Target, the Clostridium UPF0342 protein CTC_01059: MNLYDKAHELARVLKDCPEVVELRNTSVKMKENEDNLKMLKDFRQLQYEAYYEQLNNEKISEETETKLNKLGSIIAMNKTVSNYLEAESRFAVIWEDLIKILNEAVDVDLSFESKK

Starting antibody Fv: VH: EVQLVESGGGLVQPGGSLRLSCAASGFSFGIYYMNWVRQAPGKGLEWVGEISLAAPNGTTHYAESVKGRFTISRDDSKNSLYLQMNSLKTEDTAVYYCARQFQFTDGGITYDILVDPWGQGTTVTVSS VL: DIVMTQTPLSLSVTPGQPASISCKSSQSLVGFNGRNLFNWVLQKPGQSPQRLIYEATIRSSGVPDRFSGSGSGTDFTLKISRVEAEDVGVYYCMQILRGWTFGQGTKLEIK

Predicted starting complex, target first:
């Protein structure tokens, strides 16, 4: 039994896990309405702007905060978009855990950053 | 100015209940995850739990030491975070702080950033 | 749970001398975006905690350049090149990858 046989076994389990099933179901509903896809894209763009503003300036600008808050309120009232965001958040936990397991098995520091 | 102010601490007997509040001002409260952290007398900092954005769901996560006894909630219309503490034990004696964090997920990847500003704390004493 | 282990737990330093604090995580703190989800926090006497270093290496605004953070993954170090009286307090390492976990703290005192 080789590495790829085990990888396919993992993929089969993952395919049917509740978090992936819900992500798949909510993703299908998202694709039914281009206005919802645009709303998600705009929200993501604002989230990345806020993220990089904090990295660069240690705070989110008032303009970006206001835009995020307004669009977030609209999304809160849109069940299709909010259900997708929730499903994606739950999936991220599973996905990051799997990647961590694999990274620990490889056990190589690819950053080459000093430990001092 | 960005501020977080905790209140509601006090003296309570073991098995009692208490509700803490954290009032936020100077920023858009509704776009931030909120966290509770505590510090027992003479001890280090201990994370208590977090709550996500109110919409869609305000999902909470807790440290094992408080799971089932503590409940985090938020009311964005009041810019307020709450910690309901039930079945209190003497080991819950601490100063309780609130803190904000910007967080989101895209493509299965979580983007977390910076713990920034901490509140001033409110003291809870659980004693007979 | 992710365990954060700090050494030393207490440090007494003559003013002007360097100080070094080590922190080890039970798991890698590199997020999927390649950044270390690791902070250093300082609690000065009678004060609330304040962020000192974020993403392992980046100083918060207003933090003197005598403070530097280094390390990645599981091993992190905070260095103070010349300790000053205002640096007294308890230094905590902190992970934010999965919930939050703090190290035990390192109490810095002036001799």
């Amino acid at each position: 039994m080789n590495l790829y046989d085990k990888a396919h076994e993992l993929a089969r389990v993952l395919k049917d896990c509740p978090e992936v099933v819900e992500l798949r179901n909510t993703s299908v509903k998202m694709k039914e309405n281009e206005d919802n896809l645009k709303m998600l894209k705009d929200f993501r763009q604002l989230q990345y702007e806020a993220y990089y503003e904090q990295l660069n300036n240690e705070k989110i600008s008032e303009e970006t905060e206001t835009k995020l808050n307004k669009l977030g309120s609209i999304i809160a009232m849109n069940k299709t978009v909010s259900n997708y965001l929730e499903a994606e958040s739950r999936f991220a936990v599973i996905w990051e855990d799997l990647i961590k397991i694999l990274n620990e098995a490889v056990d190589v520091d690819l950053s080459f950053e000093s430990k001092k | 100015e960005v501020q977080l102010v905790e209140s509601g601490g006090g003296l309570v007997q073991p098995g009692g209940s208490l509700r803490l509040s954290c009032a936020a001002s100077g920023f858009s409260f509704g776009i931030y995850y909120m966290n509770w952290v505590r510090q027992a007398p003479g001890k280090g900092l201990e994370w208590v739990g977090e709550i996500s954005l109110a919409a869609p769901n305000g999902t909470t996560h807790y440290a094992e030491s408080v799971k089932g006894r503590f409940t985090i909630s938020r009311d964005d219309s009041k810019n307020s975070l709450y910690l309901q503490m039930n079945s209190l034990k003497t080991e819950d004696t601490a100063v309780y702080y609130c803190a904000r964090q910007f967080q989101f997920t895209d493509g299965g990847i979580t983007y977390d950033i910076l713990v920034d500003p901490w509140g001033q704390g409110t003291t809870v004493t659980v004693s007979s | 749970d992710i365990v954060m282990t700090q050494t030393p737990l207490s440090l007494s330093v003559t003013p002007g001398q360097p100080a070094s604090i080590s922190c080890k995580s039970s798991q890698s703190l590199v997020g999927f975006n390649g950044r270390n989800l690791f902070n250093w926090v300082l609690q000065k006497p009678g004060q609330s905690p304040q962020r000192l270093i974020y993403e392992a290496t980046i100083r918060s605004s207003g933090v003197p350049d005598r403070f530097s953070g280094s390390g990645s993954g599981t091993d992190f170090t905070l260095k103070i090149s010349r300790v000053e009286a205002e640096d007294v307090g308890v230094y905590y390492c902190m992970q934010i990858l999965r919930g939050w976990t703090f190290g035990q703290g390192t109490k810095l005192e002036i001799k």

The site is mostly helical. CDR-H3 lies across target Y48, Y51, Q54 and L55 and reaches R44, E88 and E96. CDR-H1 sits by target E65 and N69, CDR-H2 by S82 and E86, and the light chain meets L55, E58, D97 and I99. Binder residues carry a VH or VL prefix and are numbered sequentially along each chain; unprefixed residues belong to the target. Nothing here comes from an assay: the structures and all effects on binding are a model's predictions.

## Trial 1: VH F27Y and VL L97I

If VH F27Y and VL L97I are built into this binder, the target is predicted to hold it about as tightly as before. VH 27, in CDR-H1, only grazes E65 with or without the added hydroxyl. In CDR-L3, VL I97 settles against K100, which the leucine hardly reaches, but no clear benefit follows. The starting design remains the current lead.

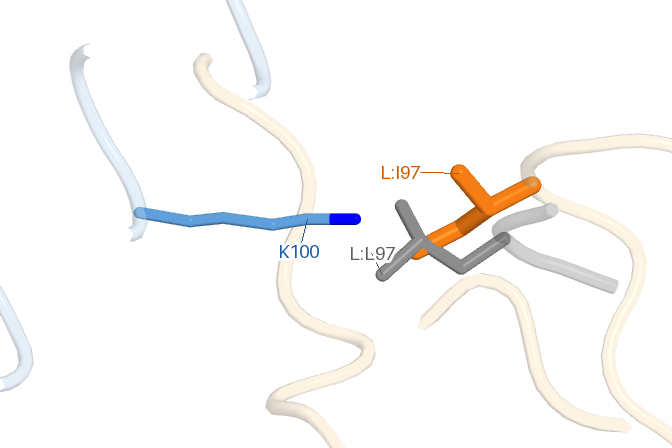
VL L97I beside target K100, with the old side chain gray, the new one orange and the target blue. Throughout, dashed lines are the polar contacts of just the one model drawn; the text counts only contacts that most of the models share.

## Trial 2: VH D112K and VL I58R

Probably, VH D112K with VL I58R leaves the binder gripping far more tightly, going by the model. In CDR-L2, VL R58 rests on L55, where the isoleucine has no lasting contact. VH 112, in CDR-H3, just brushes Y51 either way. Elsewhere, VH F102 picks up Q47 and VL F32 picks up E96, while CDR-H1 gives up some contact with I60 and E65.

Both swaps make the binder more positive, which may suit a site rich in glutamates, but neither is tested alone, so neither gets the credit. The pair is carried forward as the current lead.

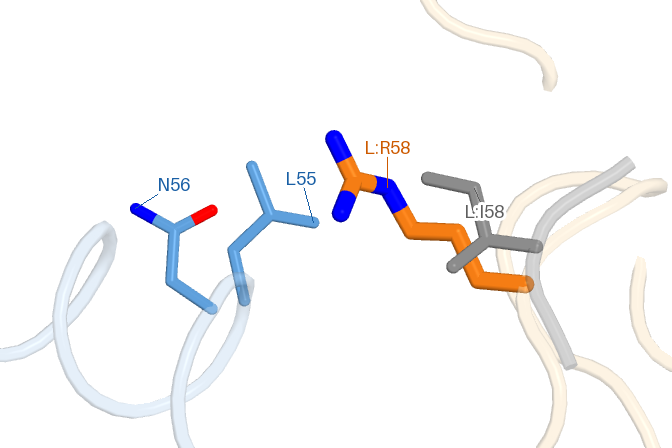
VL I58R with target L55 and N56.

## Trial 3: VH F104W and VL S61G

In silico, the affinity of the VH F104W, VL S61G variant declines relative to the current lead. The tryptophan in CDR-H3 covers Q47, Y48 and Y51 as the phenylalanine does, and VL G61 keeps the backbone hydrogen bond from CDR-L2 to E58. VH Y111 gains a hydrogen bond to Y48, but VH S28 loses one to E65, VH F102 leaves Q47, and VL Y54 stops packing against L55.

The larger ring may displace its neighbors, or the glycine may loosen its loop. Both swaps are dropped.

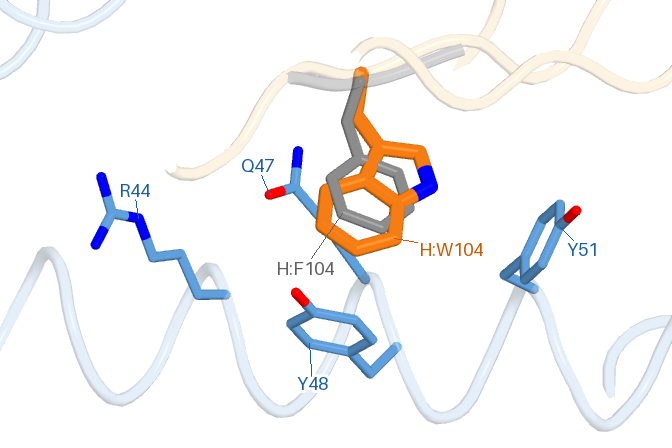
VH F104W among target R44, Q47, Y48 and Y51.

## Trial 4: VH Q103K

Here the swap is VH Q103K, and predicted binding is essentially unaffected. This CDR-H3 position makes no stable contact as either residue. CDR-H1 recovers its contacts with I60 and E65, while VH F102 loses Y51 and Q54 and VL E55 loses its hydrogen bond to Y51. Extra positive charge apparently does not help everywhere, and the swap is not kept.

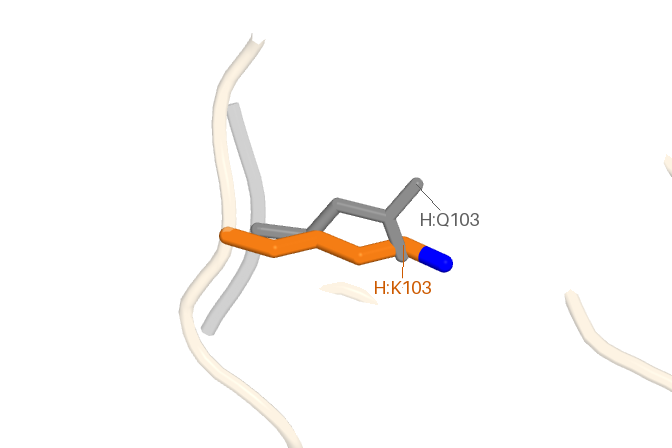
VH Q103K, with no target residue near enough to draw.

## Trial 5: VL F32L

Per the model, VL F32L probably enhances recognition of the target. Both side chains lie against E96 and I99 from CDR-L1, so the contacts do not explain the gain. A smaller aliphatic group may simply fit this helix surface better than a flat ring. VL L32 joins the current lead.

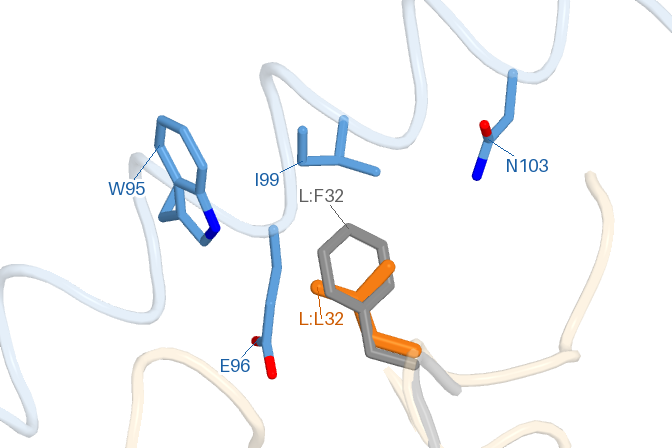
VL F32L with target W95, E96, I99 and N103.

## Trial 6: VH V115N

With VH V115N installed, the target is expected to find the binder much the same partner. The valine in CDR-H3 only skims Q54. The asparagine hydrogen bonds to it, but VH Y32 loses its own bond to that residue. This looks like an even trade, and the current lead stands.

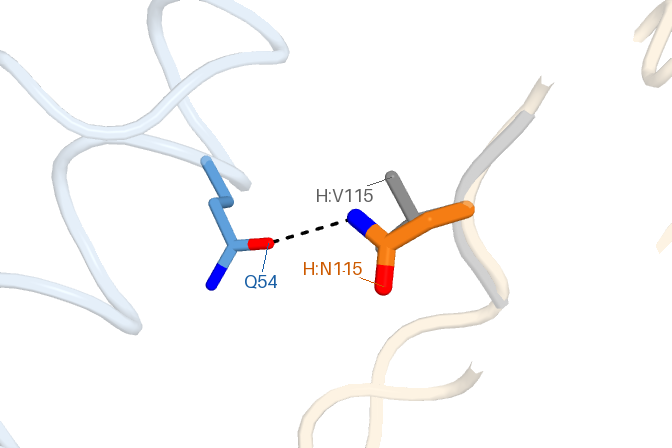
VH V115N next to target Q54.

## Trial 7: VL S60R

VL S60R probably leaves modelled binding about as tight. Despite its length and opposite charge, the arginine in CDR-L2 forms no salt bridge with E58 and stays as marginal as the serine. Heavy-chain contacts around Q54, I60 and E65 reshuffle, and the serine is retained.

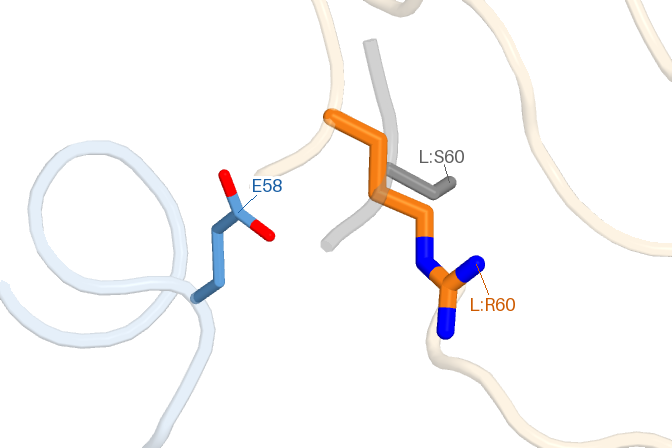
VL S60R near target E58.

## Trial 8: VL S28R

The computed affinity of the VL S28R variant is on par with the current lead. In CDR-L1, the serine's backbone hydrogen bond to K100 gives way to a glancing contact, which suggests that this bond is dispensable. The swap is set aside.

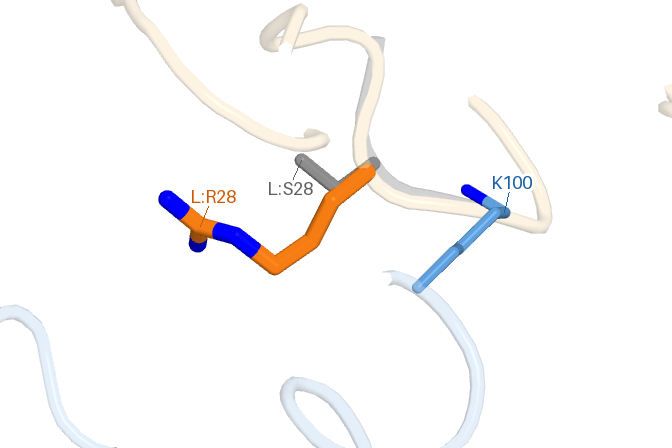
VL S28R near target K100.

## Trial 9: VH S28Y

This trial examines VH S28Y, which has no clear effect on predicted binding. The tyrosine in CDR-H1 keeps the backbone hydrogen bond to E65 and extends the packing on E65 and N69 to T66. The serine's side-chain bond to E65 goes, as does the bond from VH Y32 to Q54. Added surface may offset those losses, and the current lead is unchanged.

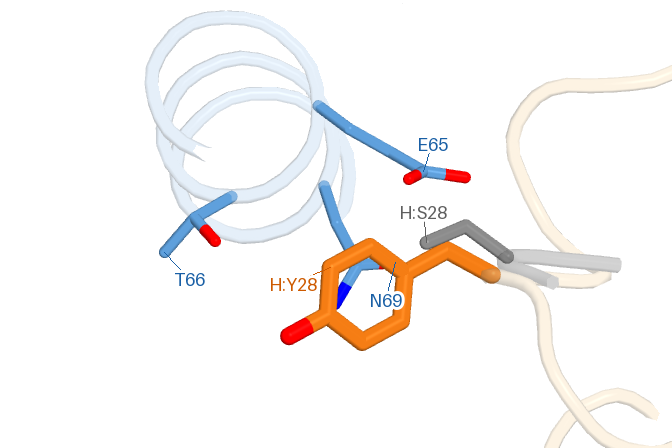
VH S28Y with target E65, T66 and N69.

## Trial 10: VH S28K and VL E55K

According to the model, VH S28K with VL E55K probably leaves recognition intact. VH K28 keeps the backbone bond and packing, but loses the side-chain bond to E65 without forming a salt bridge. VL K55, in CDR-L2, still leans on L55, now joined by VL R35, but both positions lose their hydrogen bonds to Y51. Those bonds seem not to be essential. Neither swap is carried forward.

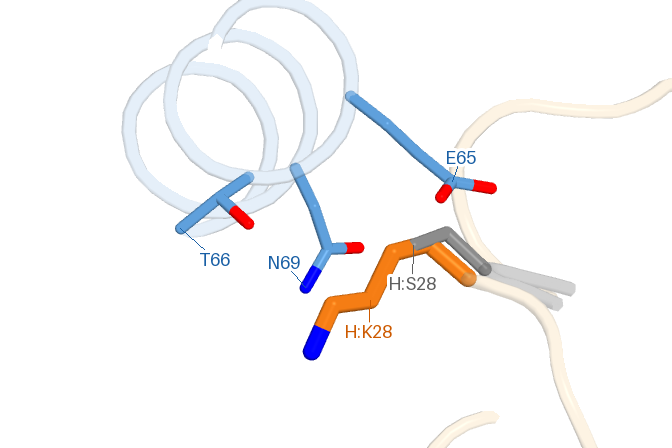
VH S28K with target E65, T66 and N69.

## Trial 11: VL G34P and VL S61T

If VL G34P and VL S61T go in together, the target is predicted to find an equally good partner. VL 34, in CDR-L1, has no steady contact either way. VL T61 adds a side-chain hydrogen bond to E58 alongside the backbone one, and VL N33 replaces VL R35 in bonding to Y51. The extra bond brings no evident advantage, so the current lead holds.

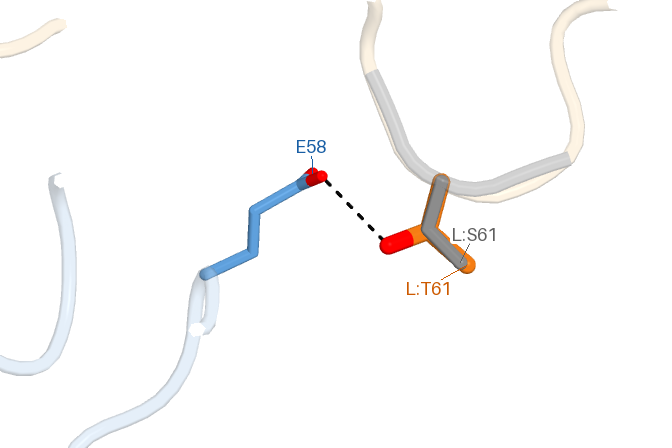
VL S61T beside target E58.

## Trial 12: VH I113L

Most likely, VH I113L leaves the binder holding on about as tightly in the model. Either isomer sits against Y51, Q54 and L55, so this CDR-H3 position appears indifferent to where the side chain branches. The isoleucine stays.

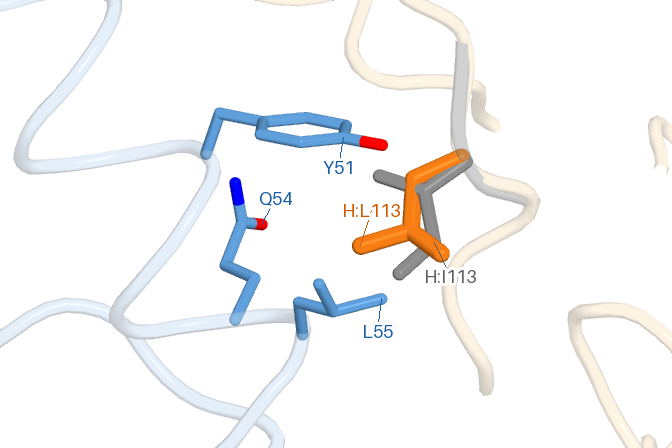
VH I113L against target Y51, Q54 and L55.

## Trial 13: VH Y111V and VH I113L

In silico, pairing VH Y111V with VH I113L gives an affinity level with the current lead. VH L113 again preserves its contacts, while the shorter VH V111 keeps Y51 and loses Y48. VH F104 trades Y51 for R44, and VL Y54 comes off E58. The ring at VH 111 seems optional, at least in this pairing. Neither swap is kept.

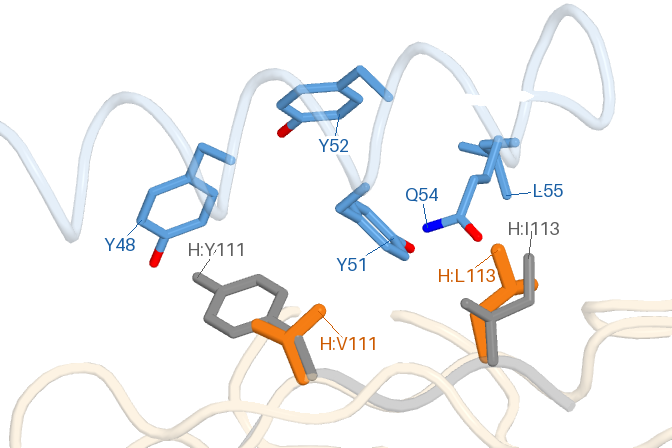
VH Y111V and VH I113L with target Y48, Y51, Y52, Q54 and L55.

## Trial 14: VH P56L

Here VH P56L is tested, and predicted binding is enhanced. The proline in CDR-H2 rests on S82 and E86, whereas the leucine reaches L85, a better chemical match for a nonpolar side chain. VH A55 moves from A76 to G72 and I75, and VH N57 gains a hydrogen bond to K79. Removing proline's backbone constraint plausibly lets the loop reseat. The swap is kept.

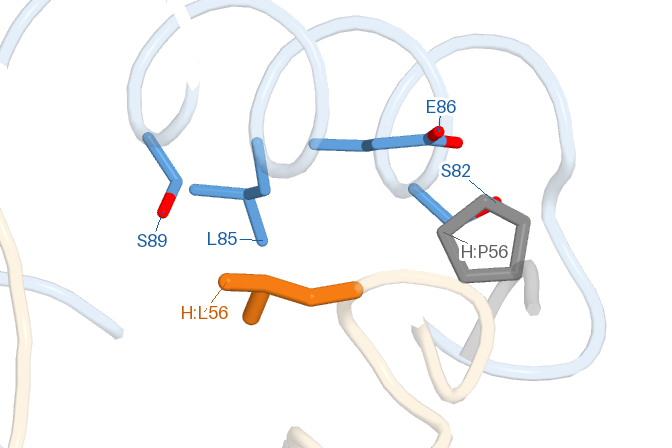
VH P56L, with the old binder laid onto the new pose, beside target S82, L85, E86 and S89.

## What this target wants

The best design carries VH P56L, VH D112K, VL F32L and VL I58R, and is predicted to bind far better than the start.

Its sequence: VH: EVQLVESGGGLVQPGGSLRLSCAASGFSFGIYYMNWVRQAPGKGLEWVGEISLAALNGTTHYAESVKGRFTISRDDSKNSLYLQMNSLKTEDTAVYYCARQFQFTDGGITYKILVDPWGQGTTVTVSS VL: DIVMTQTPLSLSVTPGQPASISCKSSQSLVGLNGRNLFNWVLQKPGQSPQRLIYEATRRSSGVPDRFSGSGSGTDFTLKISRVEAEDVGVYYCMQILRGWTFGQGTKLEIK

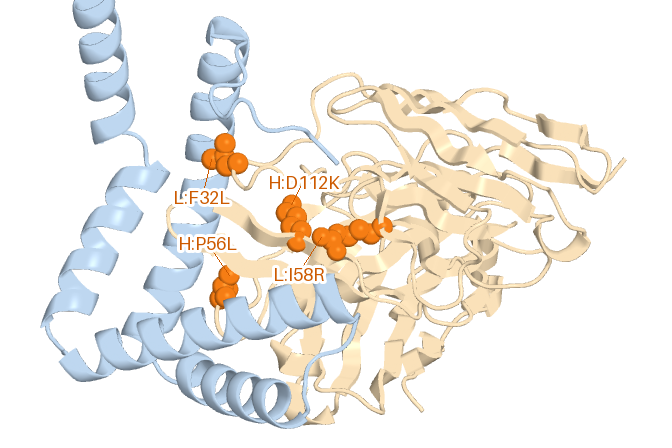
The whole final complex, with the target pale blue, the binder pale orange and side chains that differ from the start as orange spheres.

The modelled interface centers on VH F102, F104 and I113 covering the helix from Q47 to L55. Around them, VH D106, VL R51 and VL R98 form salt bridges with R44, E58 and D97 respectively, though no swap tests those pairs.

The predictions favor leucine at VH 56 against L85, leucine at VL 32 against E96 and I99, and VH K112 together with VL R58. They tolerate several side chains at VH 28, where the backbone bond to E65 persists, and aliphatic alternatives at VH 111 and 113. They give no reward for the other positive charges tried or for simply adding a hydrogen bond, and they argue against combining tryptophan at VH 104 with glycine at VL 61.